The target is a BMC domain-containing protein from Paenibacillus.

Target sequence: MNRALATVKVRGLADVIRVFDLIVKNTYVELVKVLHETMGGSLVIIFRGSLGQVREAEALVMEMCILRNIDYELNVIPNFDFDIVALDNKGIEMN

Starting nanobody, numbered sequentially along the chain: QVQLVETGGGLVQAGGSLRLSCAASGSTFSINNMGWFRQAPGKEREFVATIKWDSGPAYYADSVKGRFTISRDNGKNMVYLQMHSLKPEDTAIYYCAASRGWTSPRPETYDYWGQGTQVTVSS

The two are predicted to dock like this:
């Protein structure tokens, strides 16, 4: 079941591109959206999948970011209700 | 506020083992990551290991990978550093740290720090 949702907040455009590329090439999660956070210039990558797929992506992001000295903040919602949530500009689009 | 208290340091011979403990108290619900740093005399504070508080993924500095294990017990608000195959180069003050937001090997991103516990590894 692809009910898990995760967000990864990263400072700076170059670093968000590195994290995005890592996720796309190395995991089976579905990329939902990339958003600008209003303050501070951080960018947020939103992805979804099964809980196992999301946890695998979380571990790879941690490994790469720490190795490359990239600050990041990652949060997981294990059982997100995609069926009743409509977000027009907040970063989650229902497929 | 979060308070962190380290225990378990001491003197051990090379090749030996130690287990460090870090007890967290206060507003611990806000912790995102916990980690261990160390500082040898005359050197900068060095990243050792970190663990994601809620989910458990861990990352280690290359110098300790395979020898050290970070673990957590959220029911007791405890983080541990199990150290094996200790070398004289591991001699340092070991600090427990916690972050409410960012995950990073850089010490300046950690919001809370313990007082440190001395680990001395003799040849």
């Amino acid at each position: 079941m692809n009910r898990a949702l995760a967000t990864v907040k990263v400072r700076g455009l170059a670093d968000v591109i590195r994290v995005f590329d890592l996720i796309v090439k190395n995991t089976y999660v579905e990329l939902v959206k990339v958003l600008h956070e209003t303050m501070g210039g951080s960018l947020v990558i939103i992805f979804r999948g099964s809980l196992g797929q999301v946890r695998e992506a979380e571990a790879l992001v941690m490994e790469m970011c720490i190795l490359r000295n990239i600050d990041y903040e990652l949060n997981v919602i294990p059982n997100f209700d995609f069926d009743i949530v409509a977000l027009d500009n907040k970063g989650i689009e229902m497929n | 506020q979060v308070q962190l208290v380290e225990t378990g340091g001491g003197l051990v011979q090379a090749g030996g083992s130690l287990r460090l403990s870090c007890a967290a108290s206060g507003s611990t619900f806000s912790i995102n990551n916990m980690g261990w740093f160390r500082q040898a005399p005359g050197k900068e504070r060095e990243f050792v290991a970190t663990i994601k508080w809620d989910s458990g993924p861990a990352y280690y500095a290359d110098s300790v990978k395979g020898r050290f294990t970070i673990s957590r017990d959220n029911g007791k608000n405890m983080v541990y550093l199990q150290m094996h195959s200790l070398k004289p180069e591991d001699t340092a003050i070991y600090y427990c740290a916690a972050s409410r937001g960012w995950t990073s090997p850089r010490p300046e991103t950690y919001d809370y720090w313990g007082q440190g516990t001395q680990v001395t590894v003799s040849s």

All structures and effects on binding described here were computed from a model's assessment of the interface, not measured.

## Round 1

Changing the binder's threonine 50 to aspartate and tyrosine 59 to asparagine was computed to be unfavorable. Both sat in CDR2, where Thr50 had grazed the target's helical Met62 and Ile66, and Tyr59 had packed against these and Glu63. The model could not place the variant reliably, perhaps because a charge suited that greasy patch poorly.

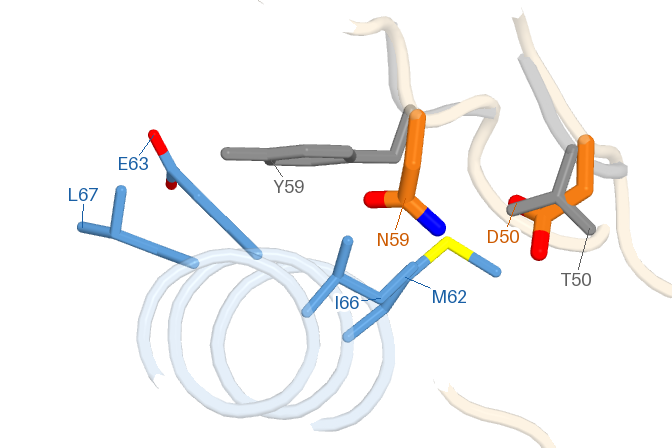
Tyrosine 59 to asparagine and threonine 50 to aspartate, overlaid on the earlier pose near Met62 and Ile66, with old side chains gray, new ones orange and target residues blue. Only one of the repeated predictions is pictured each time, with dashes for its possible hydrogen bonds; the text counts only contacts that most of the models share.

## Round 2

With serine 55 changed to histidine and tryptophan 102 to lysine, the nanobody underperformed in silico. Ser55 had hydrogen-bonded to the target's Glu58, while Trp102 in CDR3 had covered target residues Lys9, Val10, Arg11, Asp71 and Tyr72. No dependable pose emerged. Lysine may have sacrificed broad packing while bringing positive charge near Lys9 and Arg11.

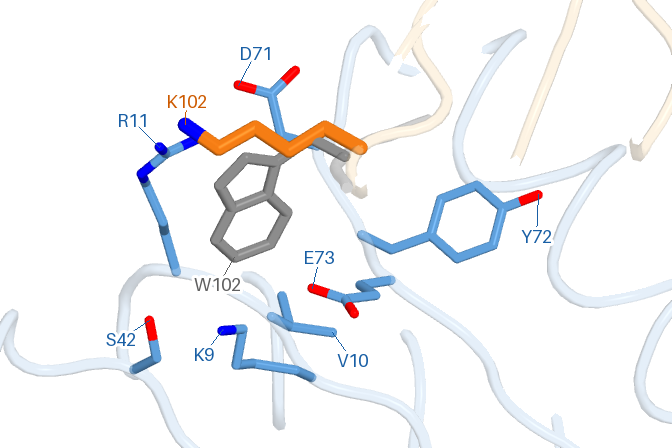
Tryptophan 102 to lysine, overlaid on the earlier pose beside the target's Lys9, Arg11 and Tyr72.

## Round 3

Substituting threonine 50 to proline and proline 57 to arginine was predicted to diminish binding. Pro57 had rested on the target's Glu58 and Met62, and the variant's placement was uncertain. Proline might have distorted the strand at position 50, or arginine might have suited Met62 poorly.

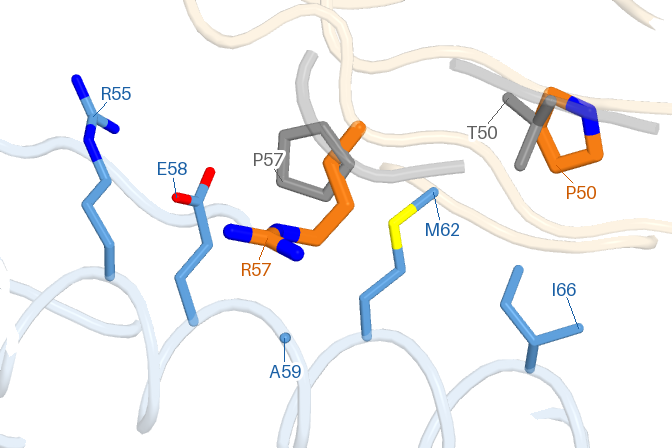
Proline 57 to arginine and threonine 50 to proline, near the target's Glu58, Met62 and Ile66.

## Round 4

Three CDR3 substitutions, glycine 101 to serine, threonine 103 to leucine and serine 104 to glycine, together scored below the running best. Gly101 had skimmed the target's Tyr72 and Glu73, Thr103 had packed and paired backbones with Tyr72, and Ser104 had hydrogen-bonded to Asp71. Glycine removed that bonding hydroxyl, but without a trustworthy pose the cause stayed open.

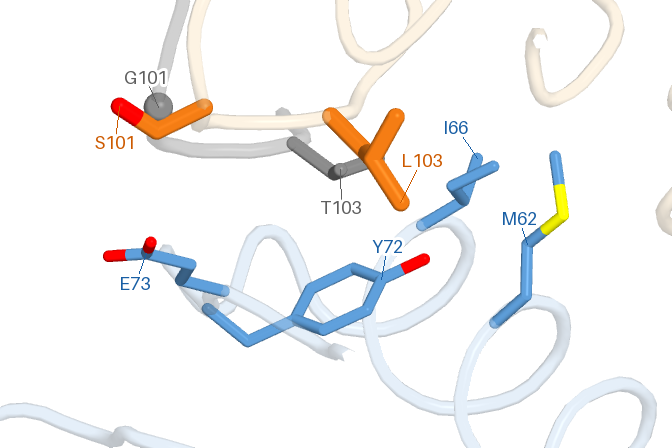
Threonine 103 to leucine and glycine 101 to serine, beside the target's Tyr72 and Glu73.

## Round 5

Glycine 101 to serine with serine 104 to glutamine made the nanobody less likely to bind, by the model. Its position on the target was again unresolved. Glutamine may have been too long to reproduce serine's bond to the target's Asp71, though the loop might also have needed glycine's flexibility.

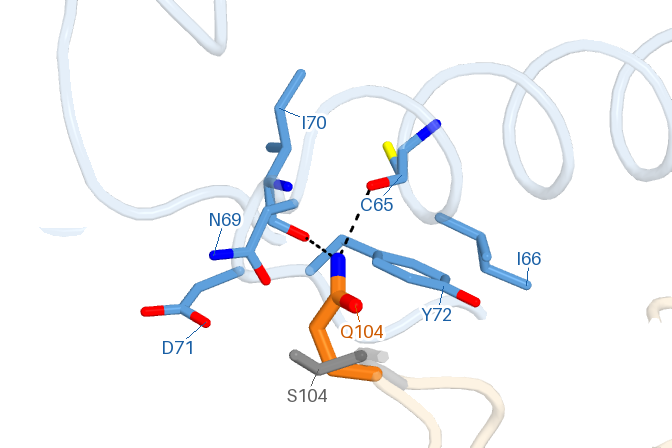
Serine 104 to glutamine, near the target's Asn69, Asp71 and Tyr72.

## Round 6

Tyrosine 59 to phenylalanine left predicted binding about the same. The ring still lay against the target's Met62, Glu63 and Ile66, and also reached Leu67. The hydroxyl therefore seemed dispensable, and the starting design remained the running best.

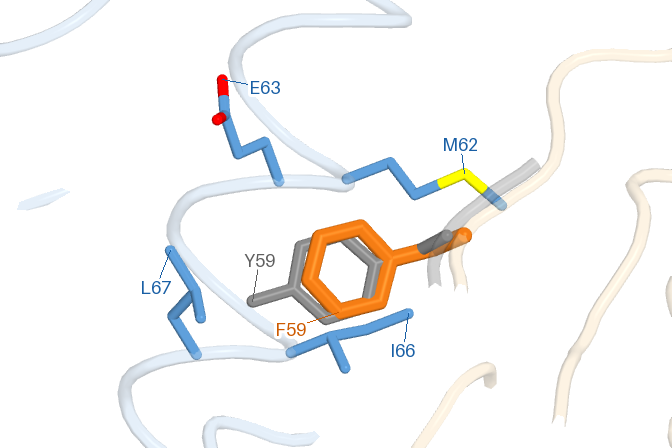
Tyrosine 59 to phenylalanine, beside the target's Met62, Glu63, Ile66 and Leu67.

## Round 7

Threonine 103 to isoleucine and proline 105 to isoleucine outperformed the starting design in silico, and the pair became the running best. Ile103 kept the backbone bond and packing with the target's Tyr72, while Ile105 took over proline's contacts with Ile66 and Asn69. Larger hydrophobic side chains plausibly filled the same sites better. Elsewhere, the binder's Ser55 met Arg55 of the target, while its Tyr59 left Glu63 and its Arg106 left Asn69.

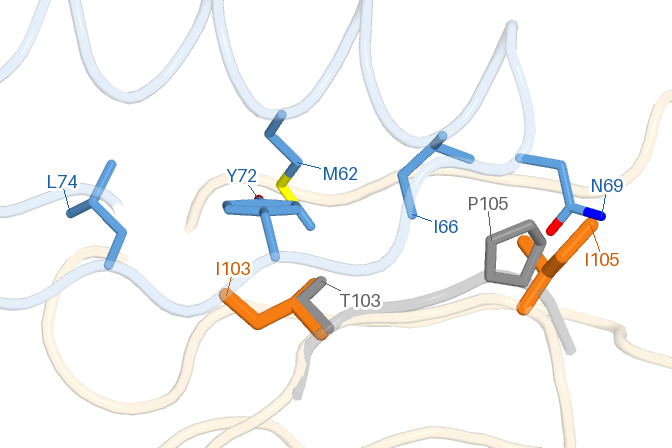
Threonine 103 and proline 105, each changed to isoleucine, near the target's Ile66, Asn69 and Tyr72.

## Round 8

Glycine 101 to arginine with tryptophan 102 to asparagine scored far below the running best. The model found no convincing arrangement for the complex. Asparagine probably could not replace the large ring spanning the target's Lys9 and Tyr72, and arginine may have crowded the loop.

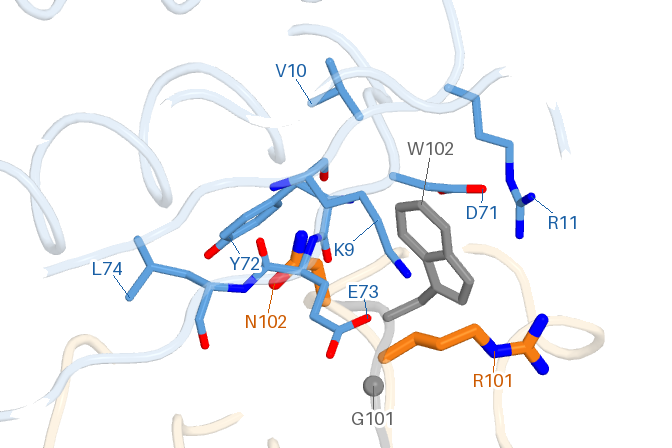
Tryptophan 102 to asparagine and glycine 101 to arginine, overlaid on the earlier pose near the target's Lys9, Tyr72 and Glu73.

## Round 9

Asparagine 33 to aspartate, in CDR1, was computed to be unfavorable. Asn33 had only brushed the target's Met62, yet the pose became unreliable. Since the two side chains are similar in size, negative charge near this nonpolar surface was the likeliest problem.

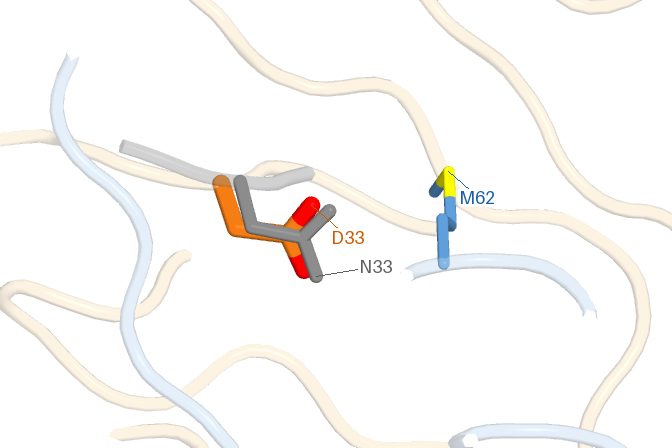
Asparagine 33 to aspartate, beside the target's Met62.

## Round 10

Changing isoleucine 103 to serine and threonine 109 to serine was predicted to diminish binding sharply. Ile103 had packed on the target's Tyr72, whereas Thr109 in CDR3 had hardly reached Asp71. Lost hydrophobic bulk at 103 was thus the more plausible cause, although no firm pose was available to support this.

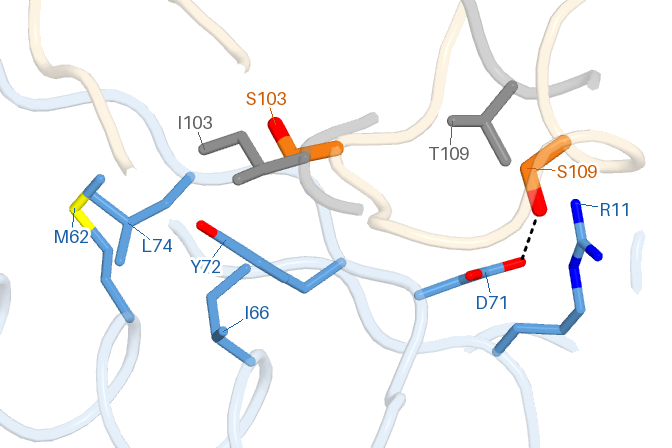
Isoleucine 103 and threonine 109, each changed to serine, near the target's Asp71 and Tyr72.

## Round 11

Asparagine 33 to tryptophan plus threonine 109 to tyrosine underperformed badly in silico. The original residues had made only glancing contact with the target's Met62 and Asp71, respectively. The variant could not be docked with confidence, perhaps because one or both rings lacked room.

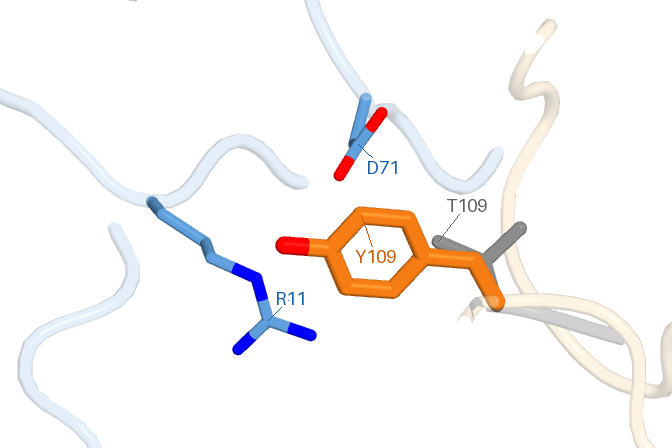
Threonine 109 to tyrosine, overlaid on the earlier pose near the target's Arg11 and Asp71.

## Round 12

Asparagine 33 to serine scored about level with the running best and was not kept. Serine made no persistent target contact, while the binder's Tyr59 regained Glu63. The light touch on the target's Met62 appeared unnecessary.

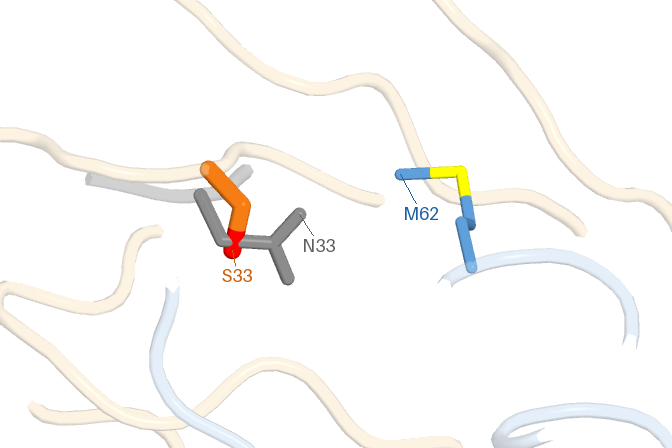
Asparagine 33 to serine, beside the target's Met62.

## Round 13

Proline 57 to leucine was predicted to boost binding and was carried forward. In the running best, proline had packed only on the target's Met62, but leucine reached Glu58 and Ala59 too. The binder's Tyr59 also gained packing on Met62 and Glu63. Fuller coverage of the helix apparently outweighed a lost salt bridge between the binder's Lys52 and Glu58.

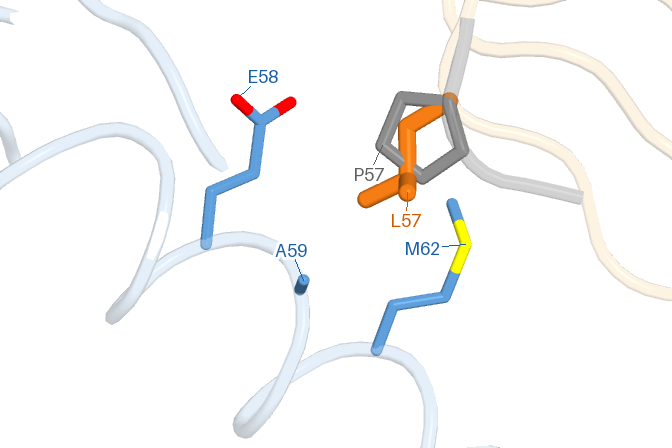
Proline 57 to leucine, against the target's Glu58, Ala59 and Met62.

## Round 14

Tryptophan 53 to isoleucine, tyrosine 59 to serine and threonine 109 to alanine were jointly computed to be favorable, and all entered the running best. Position 53 in CDR2 had no lasting target contact before or after, and Ala109 had none either. Ser59 retained the target's Met62 and Ile66 but gave up Glu63. Meanwhile, the binder's framework Phe47 packed on Ile66, and its Lys52 recovered the Glu58 salt bridge. Smaller side chains may have let the binder settle closer, though no single substitution could be credited.

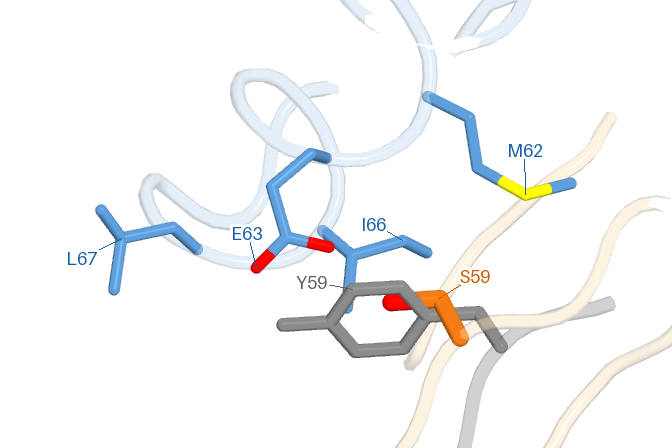
Tyrosine 59 to serine, near the target's Met62, Glu63 and Ile66.

## Round 15

With threonine 50 changed to phenylalanine, leucine 57 to methionine and tryptophan 102 to isoleucine, the nanobody was far less likely to bind, by the model. Met57 preserved leucine's contacts. Phe50 packed on the target's Met62 and Ile66, but the binder's Phe47 lost Ile66, and its Lys52 traded packing on Leu74 for Met62. Ile102 touched only the target's Asp71 and Glu73, abandoning Lys9, Arg11 and Tyr72, which suggested that hydrophobicity could not replace tryptophan's breadth.

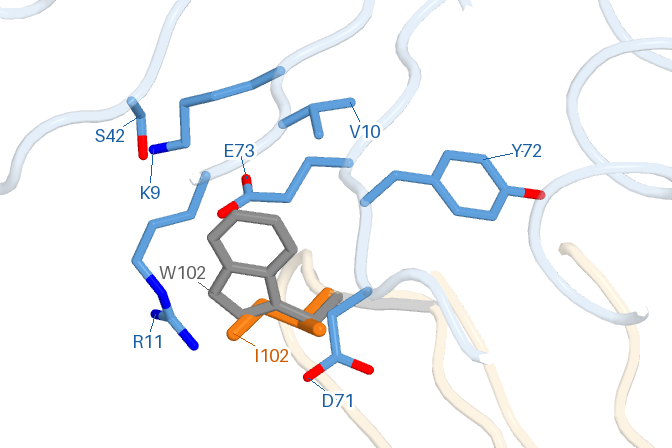
Tryptophan 102 to isoleucine, among the target's Lys9, Arg11, Asp71, Tyr72 and Glu73.

## Round 16

Threonine 50 to valine with serine 55 to tyrosine scored above the running best and replaced it. Valine kept the slight contact with the target's Met62 and Ile66 while shedding a hydroxyl. Tyr55 exchanged serine's hydrogen bond to Glu58 for packing on the target's Arg55, a natural partner for an aromatic ring. Either could have helped, despite the binder's Lys52 losing its packing on Leu74.

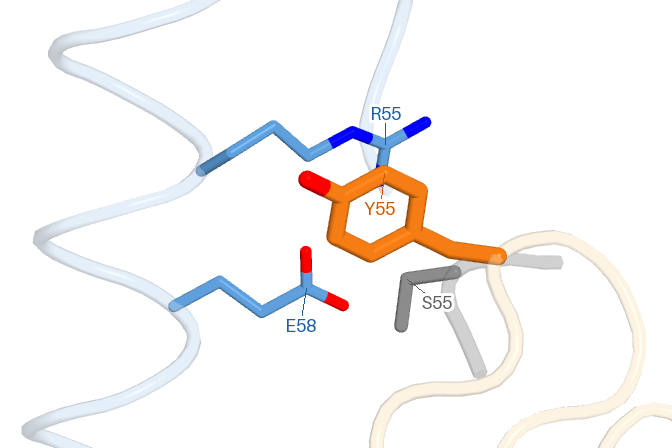
Serine 55 to tyrosine, beside the target's Arg55 and Glu58.

## Round 17

Tryptophan 102 to glutamate and serine 104 to arginine were computed to be strongly unfavorable. Charges complementary to the target's Lys9, Arg11 and Asp71 yielded no credible pose. Tryptophan's wide packing and serine's short bond to Asp71 probably mattered more than charge pairing.

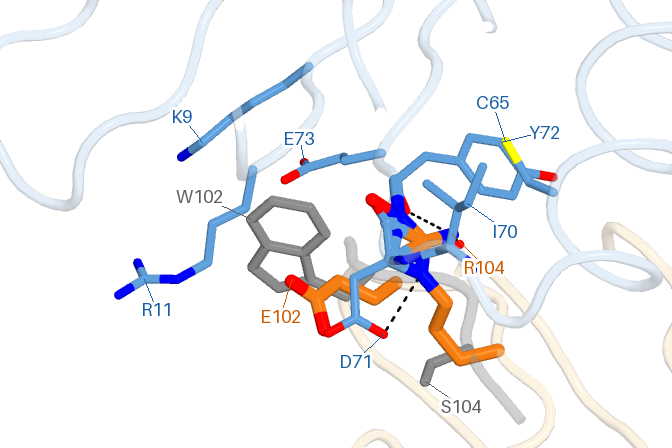
Tryptophan 102 to glutamate and serine 104 to arginine, near the target's Lys9, Arg11 and Asp71.

## The final design

The best design combined the substitutions from rounds 7, 13, 14 and 16. It far outperformed the start in silico, with a confidently modelled interface.

Final sequence: QVQLVETGGGLVQAGGSLRLSCAASGSTFSINNMGWFRQAPGKEREFVAVIKIDYGLASYADSVKGRFTISRDNGKNMVYLQMHSLKPEDTAIYYCAASRGWISIRPEAYDYWGQGTQVTVSS

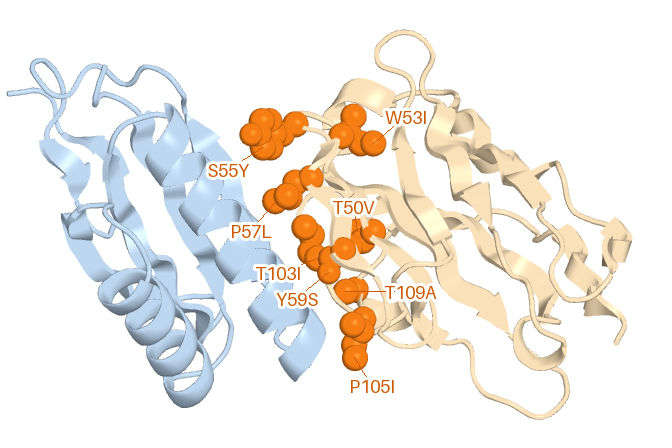
The final complex, with the target pale blue, the binder pale orange and side chains that differ from the start as orange spheres.

## What the target wants

Along the target's helix, the predictions favored nonpolar packing around Met62 and Ile66, supplied by the binder's Phe47, Leu57 and Ile105, with compact Val50 nearby. Serine sufficed at binder position 59, and Tyr55 rested on the target's Arg55. The binder's Lys52 formed a salt bridge to Glu58 and a hydrogen bond to the Leu74 backbone.

At the neighboring strand and loops, the predictions favored broad Trp102 across the target's Lys9, Arg11 and Asp71 to Glu73, and hydrophobic Ile103 paired with the Tyr72 backbone. Short, polar Ser104 and positive Arg106 both engaged the target's Asp71.

The model's results argued against replacing the binder's Gly101, Trp102 or Ser104, adding charge at 33, 50 or 57, and placing large rings at 33, 50 or 109. Except for the charge at 33, these cautions came from combined substitutions, so individual blame remained uncertain.